# Side-chain replacements in a minibinder against a sugar ABC transporter permease

The target was a sugar ABC transporter permease from Cyanophyceae.

Target sequence: MASESTIRLTIALSSPDSDEQRLEQTTRSLLREIKDLDEVEQASLIAVGEIPEGAKAFGGYLLGVMSVLVKIVNFPAFMNFLSEHLIGKPVELEVEANGKKLKVKASSQQDLMVAIRAAEKFIALV

Starting binder: NEEDEERMAFLQALLAFLQVLLIIIASMKAEARQQGGEDAERFIREMERLERRVRRNMRRVRRMMERLQ

A model of the two together, with the target as the first chain:
Amino acid sequence: MASESTIRLTIALSSPDSDEQRLEQTTRSLLREIKDLDEVEQASLIAVGEIPEGAKAFGGYLLGVMSVLVKIVNFPAFMNFLSEHLIGKPVELEVEANGKKLKVKASSQQDLMVAIRAAEKFIALV
Amino acid sequence: NEEDEERMAFLQALLAFLQVLLIIIASMKAEARQQGGEDAERFIREMERLERRVRRNMRRVRRMMERLQ
């Protein structure tokens, strides 16, 4: 019963050299690998009707951004796959579970400390 | 028992959040290694400290999940 709950992970890759075509190719290659995983329920690029402030688009989709839907029971296995493919790459991640969004945009040590302290507070309440 | 199932689902989501933090920490360390230098080495040591803290919390969550099974 609880195994039907899902997590939505938004993955935003960026390119330090600003090569948009290479970033798009890298993103589509990763998306293809993710779609082949048994652990993944759905994965897609994010289509845009209007480009949000501060974002870029390529071919009608947000540049470097994908959305992945994974059942909670499969999330640890998916994260193992993801960790092997994203280490060393500039990424931003957003997690949504049970209707609550937990955004992790880590460009600073302070952001990480805030996120870690929040997690510790939730652990203490259980 | 329904209350235990809700706690398990929450702990699974919390574990997922902590795993995301590990990926971000690893990415920050890799970027700092490319820069190099004394400031980068200090930053990497701080990230390793945070990584250990996250992993300790993941162990706590896993133990809580084991007690519910």

All structures and binding outcomes here were predicted computationally, not measured.

## A13V/N57L

In the starting binder, the first reference, A13 grazed target A97, while N57 hydrogen-bonded to target E120 and touched I123. With A13V/N57L in place, predicted binding roughly matched the reference, which was retained. V13 and binder R60 gained packing on target A97 and I123, respectively, perhaps offsetting the lost hydrogen bond.

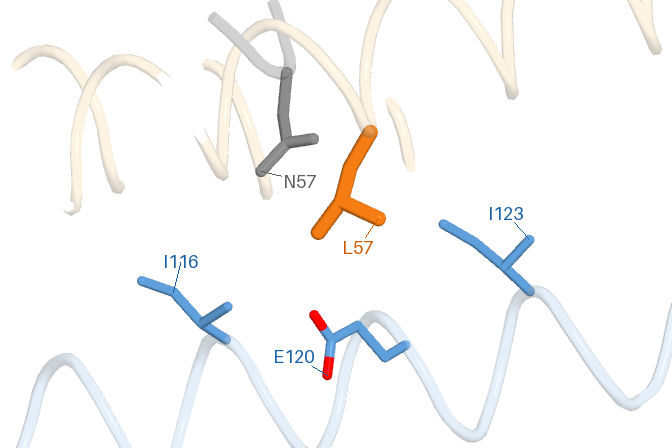
N57L beside target I116, E120 and I123, with the old side chain gray, the new orange and target residues blue. In every panel, a dashed line is a polar contact in that particular model; the description keeps to bonds found in a majority of the models.

## F17L/L18F/L21V/N57L

Binder F17 and L21 shared target V104 and A115, L18 skimmed target A119, and N57 bonded to target E120. The mutant was predicted to bind far worse. No reliable pose emerged, though shrinking both F17 and L21 may have hollowed out the interface.

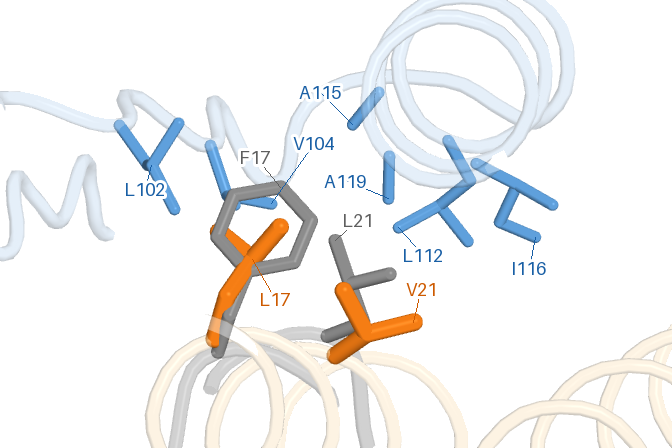
F17L/L21V near target L102, V104, A115 and A119.

## I24V/L50M/R53W

Binder I24 and L50 both contacted target L112, and R53 formed a salt bridge with target E120. These replacements probably left the binder holding less tightly. Its placement was uncertain, but tryptophan cannot preserve that charge pair, one plausible cost.

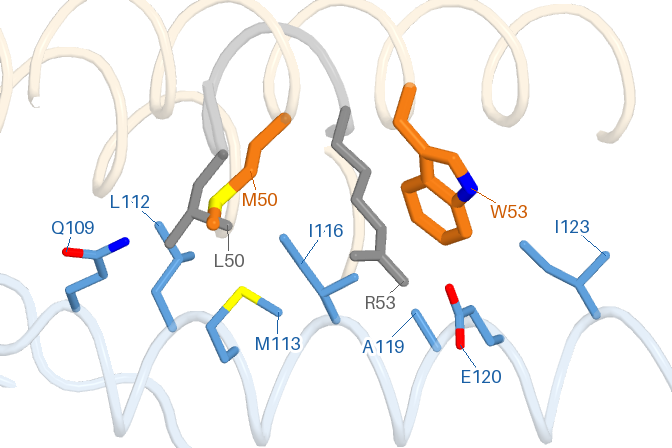
R53W/L50M near target L112, M113, I116 and E120.

## A16S/S27I

Binder A16 lay against target F75, and S27 hydrogen-bonded to the target's K89 backbone. Against the reference, A16S/S27I likely lost on binding. Without a dependable pose, the cost of a hydroxyl beside F75 could not be separated from that of losing the hydrogen bond.

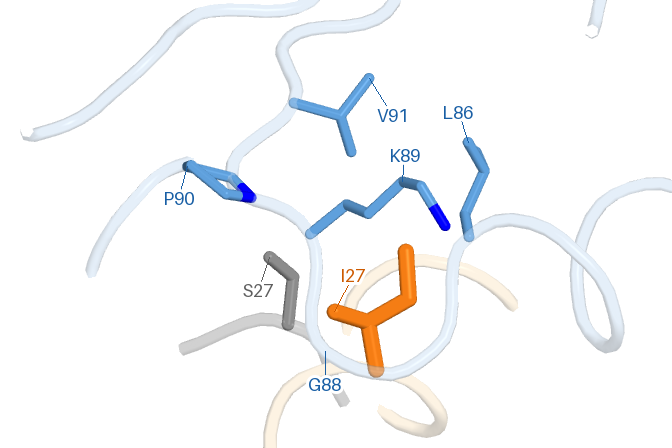
S27I near target L86, G88, K89 and V91.

## R7K/I23L/V61I

Binder R7 brushed target V126, I23 sat against target M79, L82 and S83, and V61 met target I123. If these replacements were made, the prediction ran, binding would improve, so the mutant became the reference. K7 now packed against V126, and binder A9 gained a backbone hydrogen bond to target N98. L23 and I61 kept the same partners, possibly fitting them better.

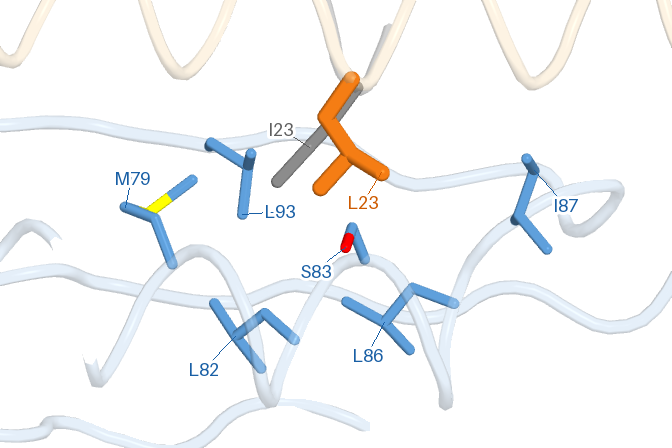
I23L near target M79, L82 and S83.

## K7E/L23I/R60K/I61V

Binder K7 touched target V126, L23 the target's M79–S83 stretch, and I61 target I123, which R60 grazed. When the mutant was modeled, the complex was destabilized. I23 traded target L82 for L93, and K60 settled on I123. Undoing two of the preceding replacements may have surrendered their fit.

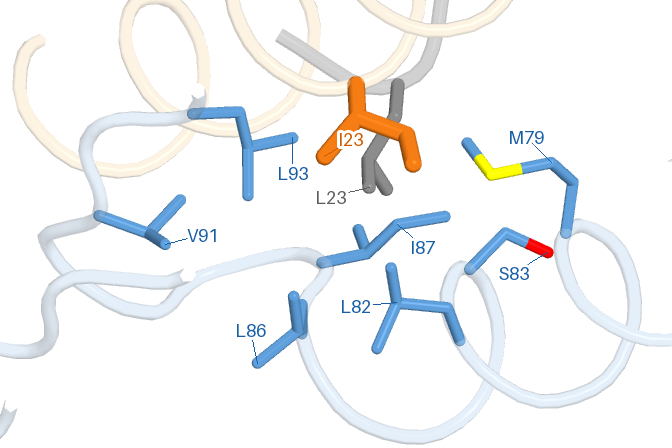
L23I near target M79, L82, S83 and L93.

## A26I/M64F

Binder A26 rested on target I87, and M64 spanned target I123 and V126. With A26I/M64F, the binder was predicted to underperform the reference. I26 found no lasting partner and F64 kept only V126, suggesting that extra bulk fitted these edges poorly.

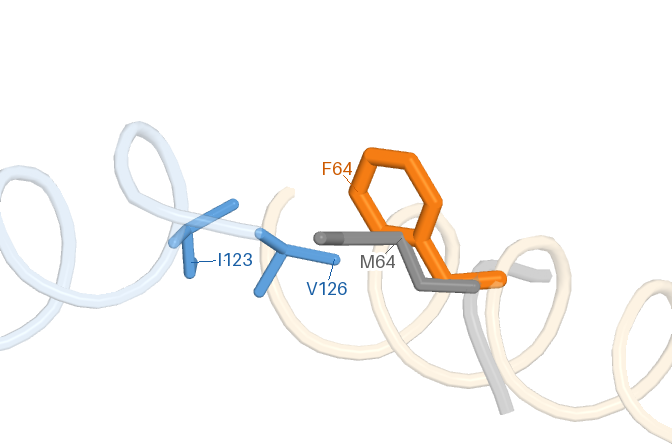
M64F near target I123 and V126.

## F17V/L50N

Binder F17 reached target L102, V104, A115 and A119, while L50 covered target L112, M113 and I116. The mutant was predicted to bind about equally, and the reference stood. V17 lost both alanines and N50 lost M113, but new packing by binder L21 and L23 may have compensated.

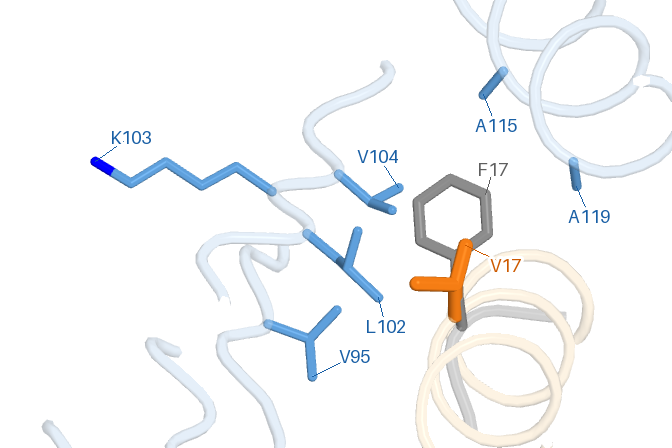
F17V near target L102, V104, A115 and A119.

## F17V/S27I

Binder F17 bridged a target strand and helix, while S27 touched target I87 and hydrogen-bonded to the G88 backbone. F17V/S27I probably tightened binding and was carried forward. V17 retained only target V104, I27 met target V91, and binder L23 and I24 gained target L93. Broader nonpolar contact along the strands plausibly outweighed the lost hydrogen bonding.

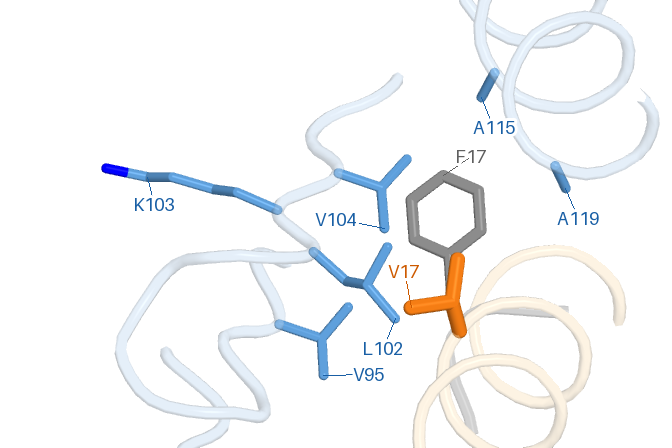
F17V near target V95, L102, V104 and A115.

## F10A/I24V/I25A/L50F

Binder F10 contacted target L102, F122 and V126, while I24, I25 and L50 converged on target L112. This mutant likely beat the reference on binding, and replaced it. A10 and A25 largely withdrew, V24 kept its partners, and F50 covered target L112, M113 and I116. Trimming nearby side chains may have let the ring settle on that helix.

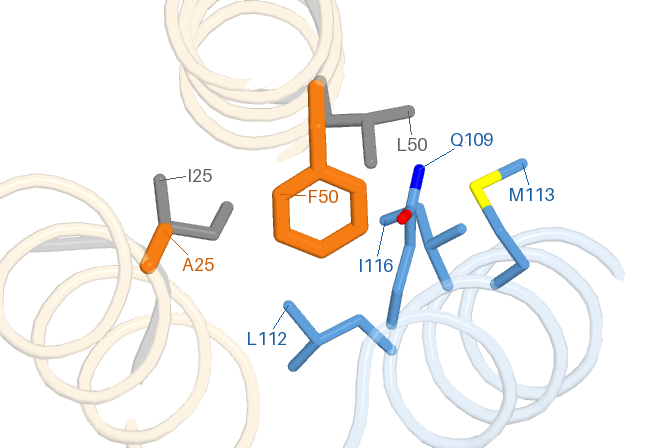
L50F/I25A near target L112, M113 and I116.

## A16Y/F50V

Binder A16 was tucked against target I7 and F75, and F50 against target L112, M113 and I116. Were these replacements made, binding would probably be severely compromised. No trustworthy pose resulted; tyrosine may have overfilled a tight site while valine covered less of the helix.

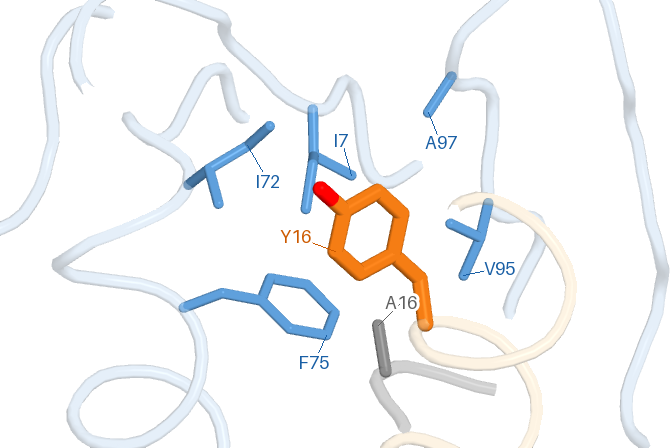
A16Y near target I7, I72 and F75.

## L14K/R53M

Binder L14 sat among target L102, A119, F122 and I123, and R53 paired with target E120. Modeling L14K/R53M greatly destabilized the complex. The pose was unresolved, but putting a charge into a nonpolar patch while removing a salt bridge offered a likely explanation.

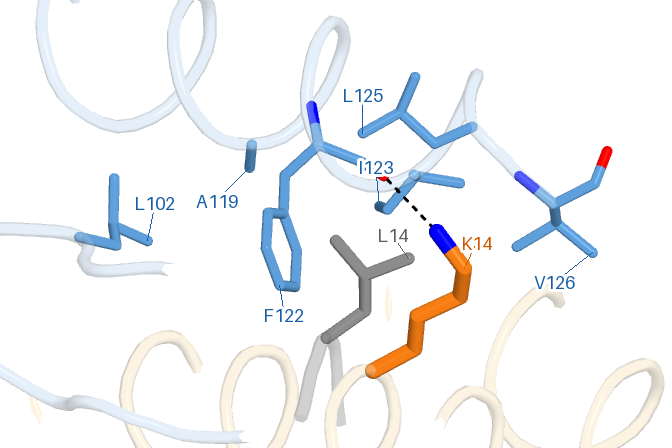
L14K near target L102, A119, F122 and I123.

## M28L/F43K

Binder M28 touched target S108 and Q109, and F43 also leaned on Q109. With M28L/F43K in place, the binder outperformed the reference in prediction and succeeded it. L28 kept both partners, whereas K43 made no persistent contact. The contacts did not explain the gain.

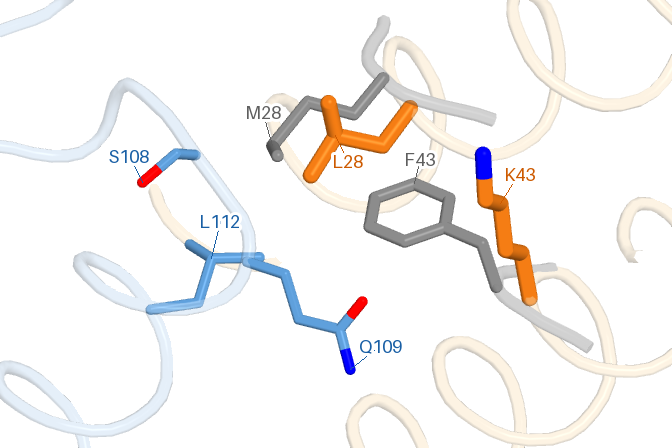
M28L/F43K near target S108, Q109 and L112.

## I27V/L28P

Binder I27 lay on target L86 and I87, and L28 on target S108 and Q109. The mutant was predicted to bind much worse. V27 shifted to target K89 and A106, and P28 only grazed A106. Proline, lacking a backbone NH, probably distorted the binder's first helix.

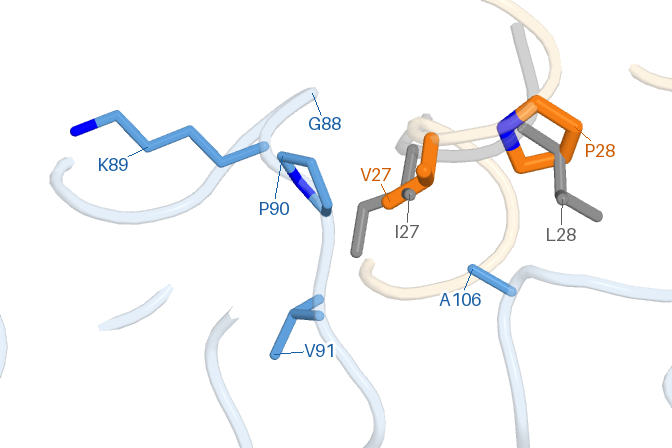
I27V/L28P near target K89, V91 and A106, with the old binder superposed on the new pose.

## A25G/R53W

Binder A25 skimmed target L112, while R53 touched target I116 and paired with E120. A25G/R53W probably left binding far looser. W53 packed against both partners, but the salt bridge vanished, as did binder N57's hydrogen bond to E120. Leaving that carboxylate unpartnered was presumably costly, and glycine may have weakened the helix.

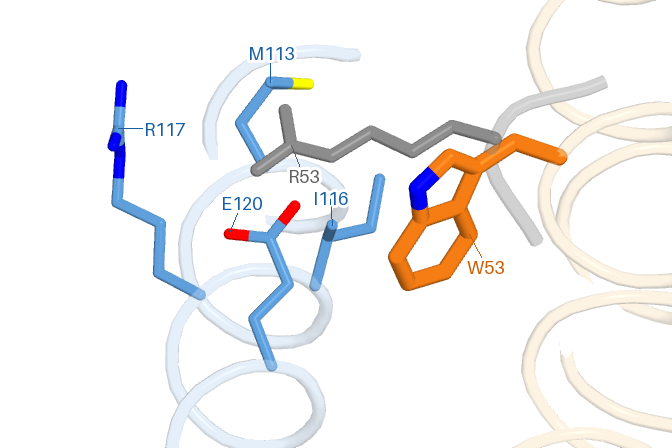
R53W near target I116, R117 and E120.

## V20W/F50D

Binder V20 nestled among target F75, M79, L93 and V95, and F50 covered target L112, M113 and I116. Against the reference, the mutant likely lost heavily. W20 reached new partners and hydrogen-bonded to target S83, but binder A16, V17 and Q19 lost contacts, and D50 kept only I116. The indole seemingly displaced the helix, while aspartate suited its nonpolar surroundings poorly.

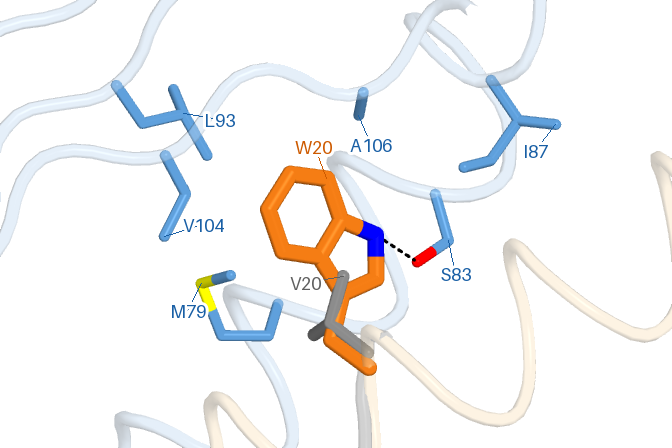
V20W near target M79, S83, L93 and V104, with the old binder superposed on the new pose.

## L14Y/A25L/A26V

Binder L14 occupied the patch around target F122, while A25 and A26 brushed target L112 and I87. If made, these replacements would probably compromise binding badly. L25 and V26 packed more closely, but Y14 exchanged target L102 and I123 for K100. Its larger, polar-tipped ring may not have fitted leucine's site.

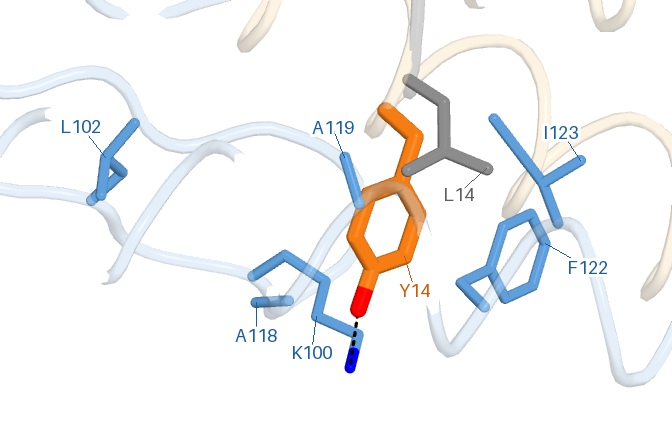
L14Y near target K100, L102, F122 and I123.

## K7L/V24M

Binder K7 contacted target V126, and V24 target L93, A106 and L112. When K7L/V24M was modeled, the complex was stabilized, and the mutant became the reference. L7 kept V126, and M24 added target S107 to valine's partners. Methionine's flexible reach, leucine's nonpolar match to V126, or both may have helped.

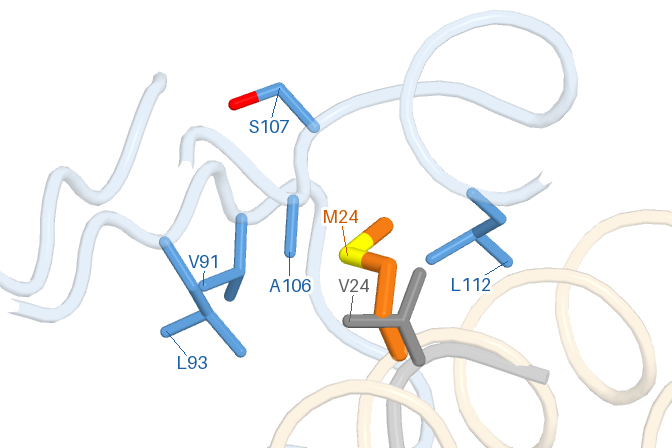
V24M near target L93, A106, S107 and L112.

## The final design and what the predictions favored

The best design combined K7L (originally R7), F10A, F17V, I23L, V24M (originally I24), I25A, S27I, M28L, F43K, L50F and V61I, and was predicted to bind far better than the start.

Final binder: NEEDEELMAALQALLAVLQVLLLMAAILKAEARQQGGEDAERKIREMERFERRVRRNMRRIRRMMERLQ

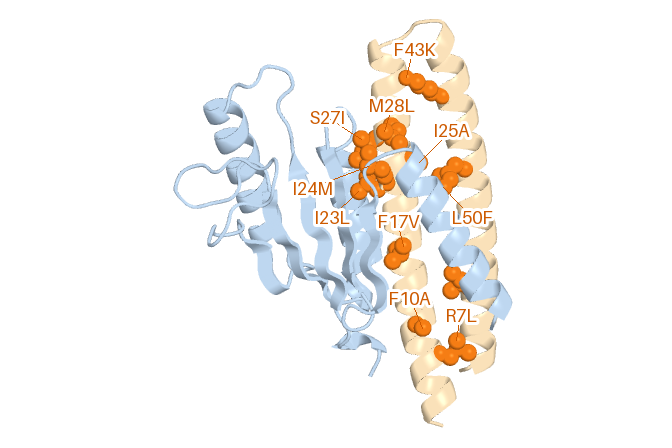
The final complex, with the target pale blue, the binder pale orange and side chains differing from the start as orange spheres.

The predictions favored a mostly aliphatic face on the binder's first helix: leucine at 14 against target F122 and I123, alanine at 16 beside target F75, and valines at 17 and 20 on the target's strands. Binder L21, L23, M24 and I27 extended that face across target L112, L93 and V91.

On the second helix, they favored phenylalanine at 50 over target L112, M113 and I116, although asparagine was tolerated in one combination. Binder R53 and N57 supplied polar partners for target E120, and I61 covered target I123.

Because replacements always came together, individual blame remained an inference. Still, the predictions argued against charge or tyrosine at binder position 14, large rings at 16 or 20, aspartate at 50, proline or glycine in the first helix, and giving up the R53 salt bridge.